User: The target is a DUF6950 domain-containing protein from Alteromonadales, and the design is an 88-residue minibinder.

Target sequence: MRKINWATALTRLILDNMDRPFEWGKFDCCLFAADAVQLITGQDYAAPFRGTYTTQLGAARSLKRYGAGTIQATLNAQLGPPHEVGYLSDGDLCLVETDQGDTAAIFQSNAIWTPGPTGLLPIHTPPKAVWRL

Starting design: SKEALKKVLKDEELNAKFALKLFQSLRNMGVSGKTIKAAQKKLDVLQKKGASVEEQKETIKKYFPKKYFKIIDKEFKKYEKEVEKRLQ

Predicted complex (target, then binder):
């Protein structure tokens, strides 16, 4: 069940972090998407990972140690199987295959958002998996 | 009425969505994150007090060179239409 003011809270999360650069263990694709899911649902799928890594290699080790090995397997374990949707809707949690690997992201205002080097950036690639929360 | 208009201009959902579209458009044109952050803070103040669309637009334009005015005008036209929809 979604929180009453989730849509406004999600939009403000994006606005407040629009210029915030990517940082492993602080503001990365998994943690940003988890913050969004927490605003929408009240649940924090990233709780086991917070404070456990500061590097790309550390993130991969944390997924194996505290998750289900991969981002997708961890999301499946936490949120259930991906949903079949006909279209993306605000608040959808997306998994997107990028040059950097599988990337967790959130759909809002006709864009899929994830942290990039100079701030949040939109992804234009269709997601490989979606969770409607 | 004037009080109904002011309530709509303070609507947090409407204003957050508008601000996101406006500042996303400006960033896509190459405006620095620092300039956007300054303008965003000012816009939030104006919206919380229910400032008119024209006051918001003219104030925000002061943060940006004239080459960005066309996109600012376009986004504020969309915002004004949404405000009018909420009044009906």
């Amino acid at each position: 069940m979604r929180k009453i003011n989730w849509a406004t809270a999600l939009t403000r999360l994006i606005l407040d972090n629009m210029d915030r650069p990517f940082e492993w263990g602080k503001f990365d694709c998994c943690l940003f998407a988890a913050d969004a899911v927490q605003l929408i649902t009240g649940q924090d799928y990233a709780a086991p990972f917070r404070g456990t890594y500061t590097t790309q290699l550390g993130a991969a080790r944390s997924l194996k140690r505290y998750g289900a090995g991969t981002i997708q397997a961890t999301l499946n374990a936490q949120l259930g199987p991906p949903h079949e949707v006909g279209y993306l809707s605000d608040g959808d949690l997306c998994l997107v295959e990028t040059d950097q690997g599988d990337t967790a992201a959130i759909f809002q205002s006709n864009a899929i958002w994830t942290p990039g080097p100079t701030g949040l950036l939109p992804i234009h690639t269709p997601p490989k998996a979606v969770w409607r929360l | 009425s004037k009080e109904a208009l002011k309530k709509v201009l303070k609507d947090e959902e409407l204003n957050a969505k508008f601000a996101l579209k406006l500042f996303q458009s400006l960033r896509n044109m190459g405006v620095s994150g620092k300039t956007i952050k300054a303008a965003q803070k000012k816009l939030d103040v104006l919206q919380k007090k229910g400032a008119s669309v024209e006051e918001q637009k003219e104030t925000i334009k002061k943060y940006f060179p004239k080459k960005y005015f066309k996109i600012i005008d376009k986004e504020f036209k969309k915002y004004e239409k949404e405000v009018e929809k909420r009044l009906q």

How does the design sit?

Expert: On binder helix 2, A16 and A19 lie against the target's T11 and L15, respectively. L20 nestles among target T11, I14, L15 and W113, and Q24 also meets W113. R27 rests on target M18 and hydrogen-bonds to the backbones of M18 and L120. From helix 3, Q40 touches target L15 and bonds to its backbone. All structures and binding effects here are computed, not measured.

User: Round 1 is E13R+Q24M+R27Q. Binder E13 grazes target T8, Q24 meets W113, and R27 holds M18 and L120. What happens?

Expert: This is predicted to weaken binding greatly, leaving no reliable pose. Losing R27's hydrogen bonds may matter, but the mutations can't be separated here.

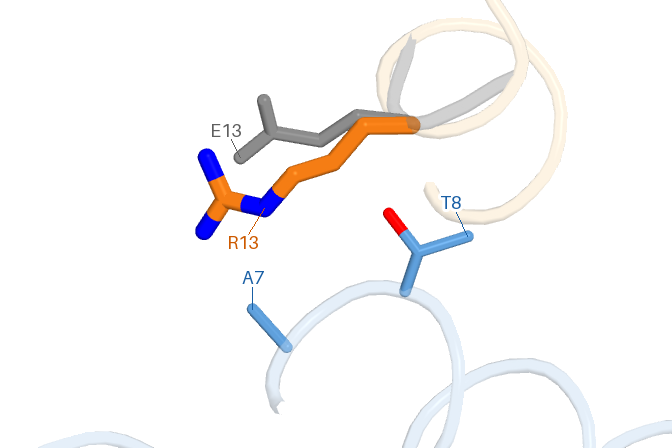
E13R overlaid on the earlier pose near target A7 and T8, with the old side chain gray, the new orange and the target blue. Only one of the repeated predictions is pictured each time, with dashes for its possible hydrogen bonds; the text follows the consensus of the predictions, so the two can differ.

User: What about Q24S, shortening the side chain against target W113?

Expert: Predicted binding is about unchanged. Serine still touches W113, while R27 gains target P122 but loses its bond to M18. The starting design remains the running best.

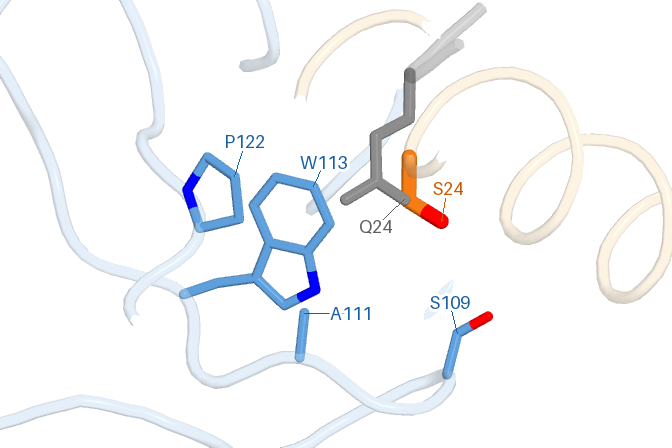
Q24S beside target S109, W113 and P122.

User: Binder E12 only brushes target T8 and R12. How does E12F fare?

Expert: It is expected to be a far weaker binder, with no dependable placement. Such light contacts don't explain so large an effect.

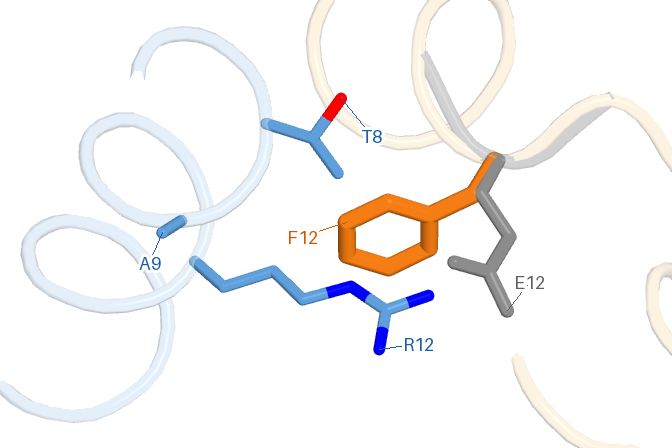
E12F overlaid on the earlier pose near target T8 and R12.

User: And E12I, at that same spot by target T8 and R12?

Expert: It too is predicted to impair binding severely, and the pose is uncertain. Both substitutions remove a negative charge near target R12, so electrostatics might contribute.

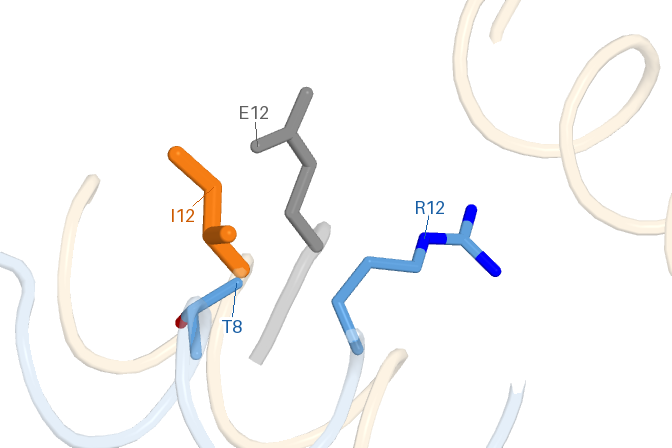
E12I beside target T8 and R12.

User: R27E reverses the charge of the residue bonded to target M18 and L120. The result?

Expert: Binding is predicted to diminish sharply, with no trustworthy pose. Glutamate presumably can't replace arginine as a hydrogen-bond donor to backbone carbonyls.

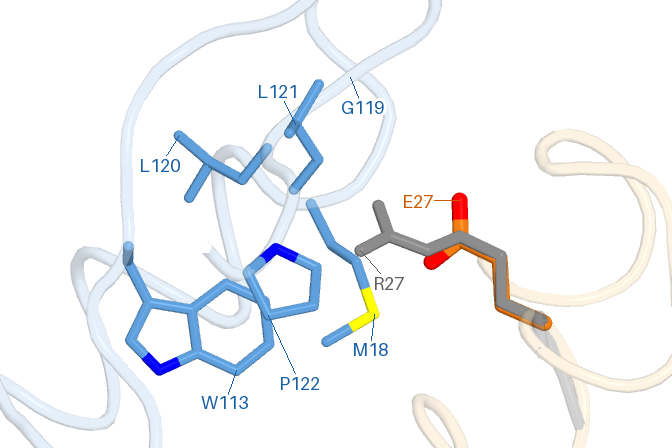
R27E overlaid on the earlier pose near target M18 and L120.

User: What does L20M do among target T11, I14, L15 and W113?

Expert: It is predicted to weaken binding greatly, and no clear pose emerges. Methionine is also hydrophobic, so the patch may need leucine's branched shape.

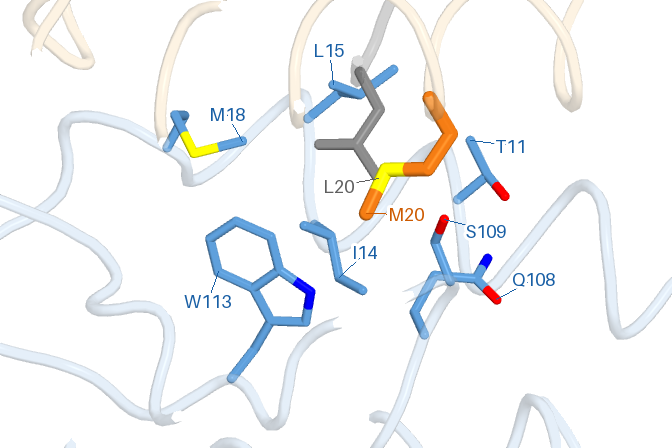
L20M among target T11, I14, L15 and W113.

User: How about E13N, where the glutamate grazes target T8?

Expert: Expected binding stays about level, so it isn't kept. Asparagine skims target A7 and T8. Elsewhere, R27 gains a salt bridge to target D19 and L20 loses W113, changes that may offset each other.

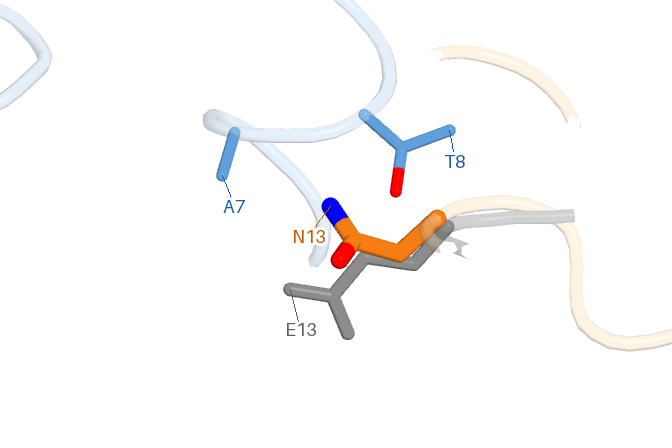
E13N near target A7 and T8.

User: Round 8 is E13S+Q24Y+G33N. The old residues graze target T8, lie on W113 and skim D19, respectively. Does it matter?

Expert: Predicted binding hardly moves. S13 still grazes target T8, Y24 covers W113 and P122, and N33 meets D19 and bonds to the T118 backbone. The added contacts bring no net gain, and the starting design stays.

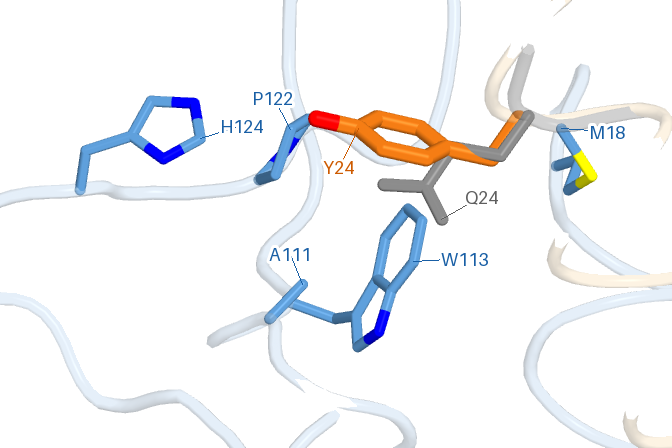
Q24Y beside target W113 and P122.

User: And G33S alone, where the glycine skims target D19?

Expert: That is predicted to impair binding. Serine presses against D19 and hydrogen-bonds to it, so the contacts don't account for the decline.

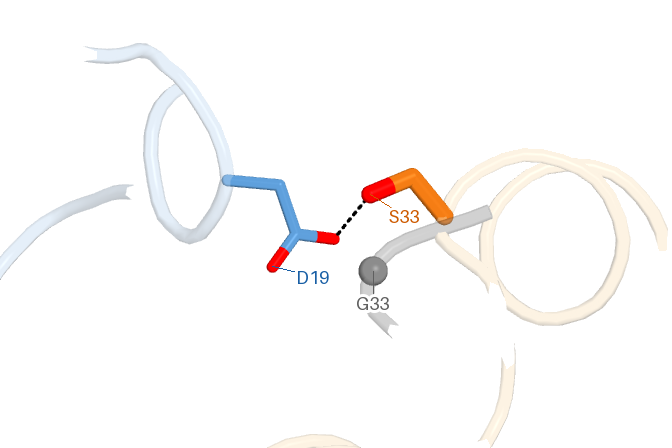
G33S beside target D19.

User: R27W puts an aromatic ring where arginine holds target M18 and L120. What follows?

Expert: A much weaker binder is expected, without a reliable pose. Bulk apparently can't substitute for arginine's reach, charge and hydrogen bonding.

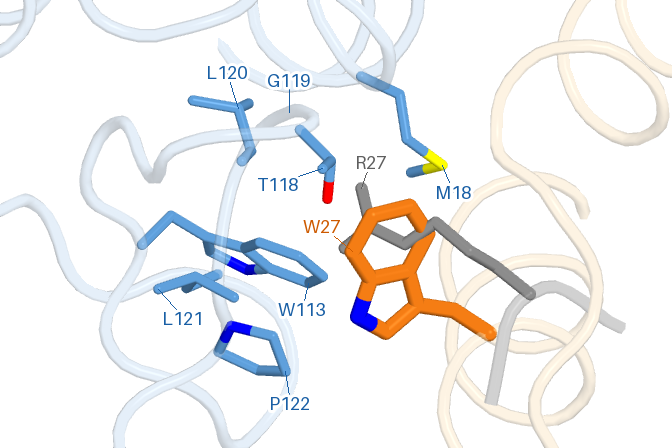
R27W near target M18, W113 and L120.

User: L20M+Q24Y+R27I changes the residues on the target's L15 patch, W113 and L120 backbone. How does it do?

Expert: It is predicted to diminish binding greatly, and its placement is unresolved. L20M does this alone, and isoleucine can't supply R27's side-chain bonds, so Q24Y needn't be at fault.

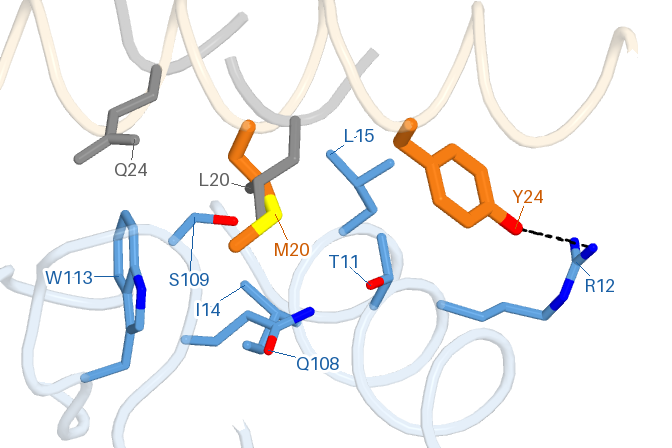
L20M and Q24Y near target L15, S109 and W113.

User: On helix 3, K37 just reaches target D19. What about K37R?

Expert: It is predicted to strengthen binding and becomes the running best. Arginine lies against target D16 and D19, forming a salt bridge and a backbone hydrogen bond with D16. Its broad, charged tip likely suits this acidic patch. Meanwhile, Q24 gains bonds to target S109 and I36 settles on M18, though R27 leaves M18 and L20 leaves W113.

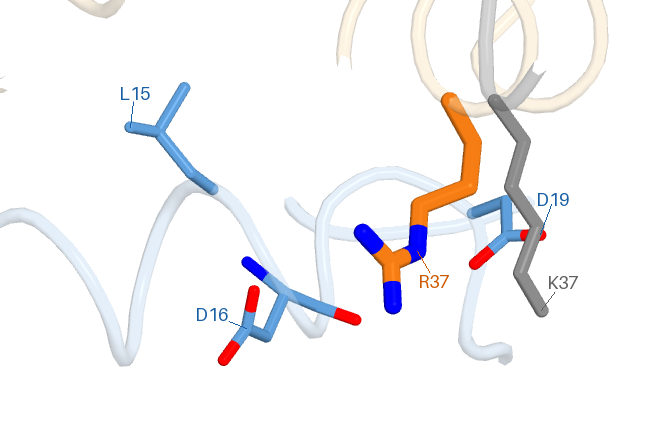
K37R beside target D16 and D19.

User: With K37R in place, what does I36F do to that contact with target M18?

Expert: Binding is predicted to weaken. Phenylalanine meets target D19 instead, and Q24 loses its bonds to S109. The ring may fit poorly over M18, and an acid is an unfavorable partner for it.

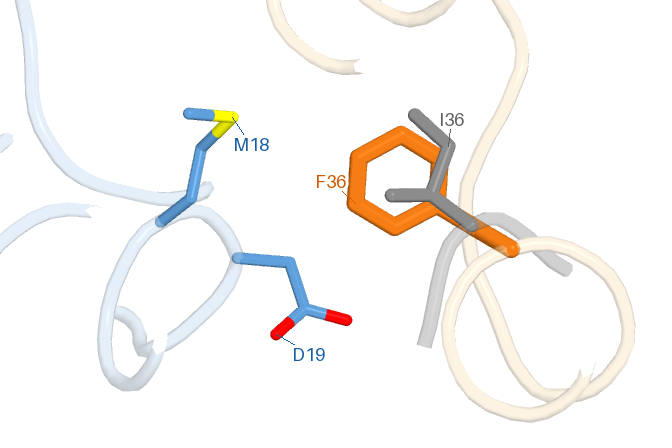
I36F near target M18 and D19, with the old binder overlaid on the new pose.

User: R27 now bonds only to the target's L120 backbone. How does R27A fare?

Expert: It is predicted to impair binding drastically, leaving no credible pose. As with glutamate and tryptophan, this suggests that arginine anchors the design.

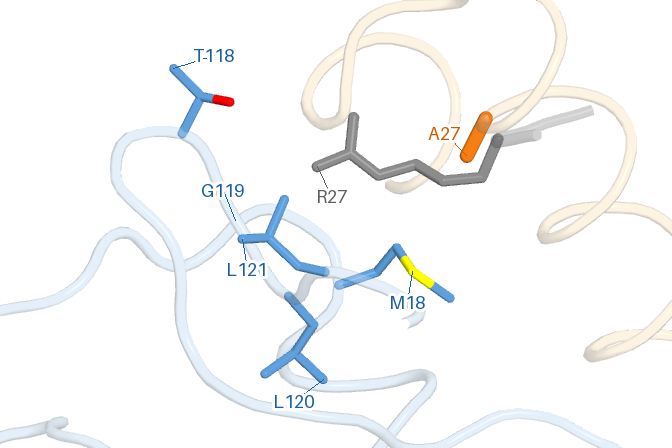
R27A near target M18 and L120.

User: Round 15 is E12P+L20R+Q40T. E12 brushes target T8, L20 touches T11, I14, L15 and S109, and Q40 meets L15 and bonds to D16. The outcome?

Expert: This is expected to be a far weaker binder, with no settled pose. Proline could disrupt the helix, and arginine brings charge into a hydrophobic patch, but neither effect is isolated.

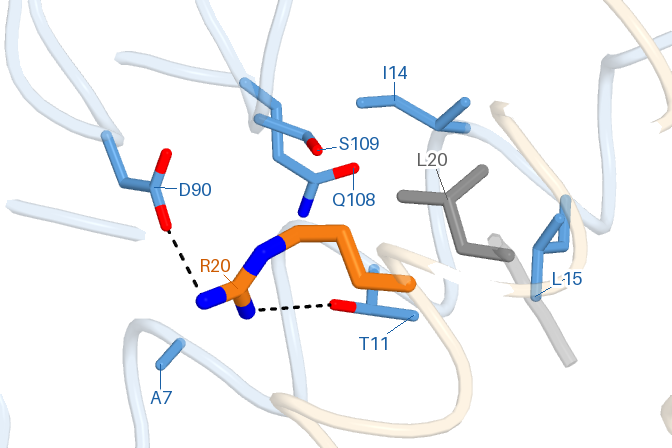
L20R near target T11, I14, L15 and S109.

User: What about Q24S on the K37R design, where Q24 bonds to target S109 and touches W113?

Expert: Here it is predicted to boost binding, and it joins the running best. Serine keeps W113 but gives up the S109 bonds, while R27 gains target P122 and A19 loses L15. The contacts don't clearly explain the gain. Since Q24S was neutral earlier, its value seems to depend on the surrounding design.

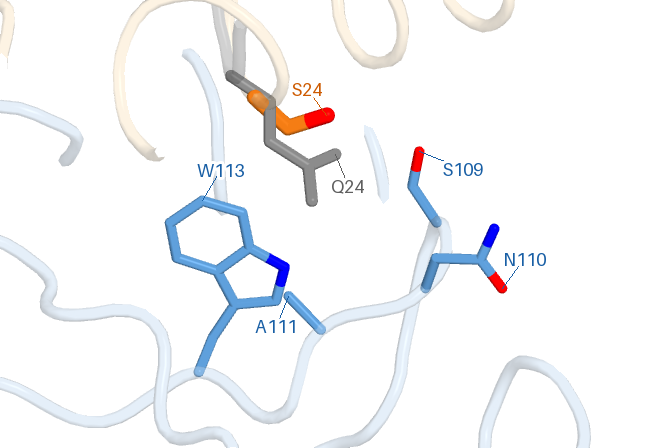
Q24S beside target S109 and W113.

User: In N28A+P65K+E84K, N28 hydrogen-bonds to target H124, while P65 and E84 make no consistent target contact. What happens?

Expert: The set is predicted to improve binding, and all of it carries forward. A28 only skims target P122 and H124, the lysines make no lasting contact, and A19 regains L15. Alanine might stabilize helix 2, or the added charge might help, but no single mutation can be credited.

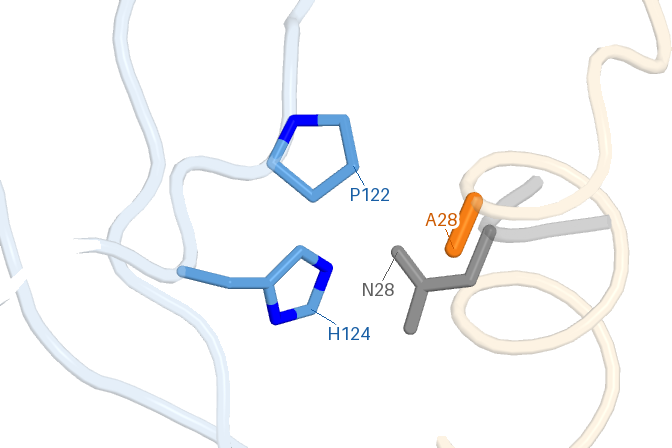
N28A near target P122 and H124.

User: Binder K17 lightly touches target T11. What does K17I do?

Expert: It is predicted to diminish binding greatly. Isoleucine still grazes T11, but neighboring A16 loses its contact there. A beta-branched side chain may disturb this stretch of helix.

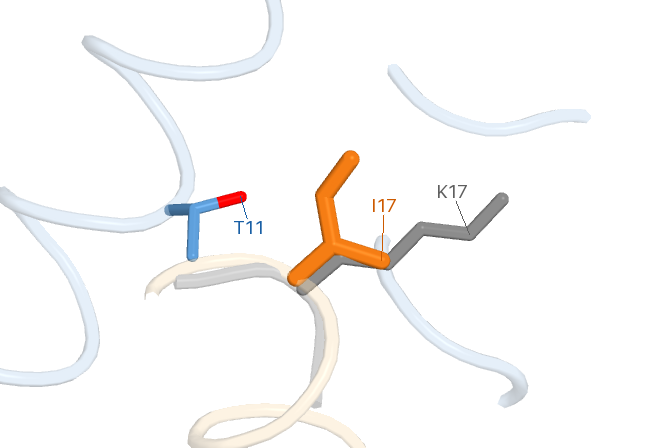
K17I beside target T11.

User: And R27A+A28N+I36F? R27 holds target L120 and P122, A28 skims P122 and H124, and I36 rests on M18.

Expert: A much weaker binder is expected, with no reliable pose. R27A and I36F each scored against binding on their own in the predictions, so this says little about A28N.

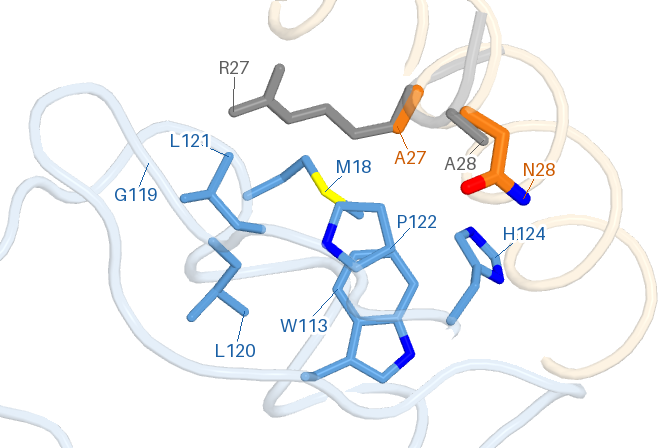
R27A and A28N overlaid on the earlier pose near target L120, P122 and H124.

User: Which design is best overall?

Expert: The round 17 design, carrying Q24S+N28A+K37R+P65K+E84K. It is expected to be a far stronger binder than the start, and its interface is modelled with confidence.

Final design: SKEALKKVLKDEELNAKFALKLFSSLRAMGVSGKTIRAAQKKLDVLQKKGASVEEQKETIKKYFKKKYFKIIDKEFKKYEKEVKKRLQ

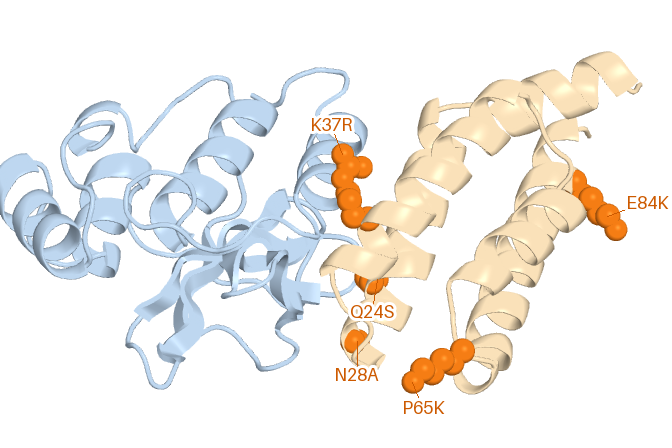
The final complex, with the target pale blue, the binder pale orange and the changed side chains as orange spheres.

User: So what does this target want from a binder?

Expert: The predictions favor leucine at binder position 20, against target T11, I14, L15 and W113, with small A16 and A19 alongside. They favor arginine at 27 for the target's L120 backbone and P122, and arginine at 37 for acidic D16 and D19. Isoleucine at 36 suits target M18, and Q40 rests on L15. With R37 present, serine at 24 is preferred beside target W113. Alanine at 28 is supported only together with K65 and K84.

They argue against replacing L20 or R27, putting hydrophobic residues at 12, or introducing K17I, G33S or I36F. Even lightly touching positions can matter, and an extra hydrogen bond doesn't guarantee stronger predicted binding.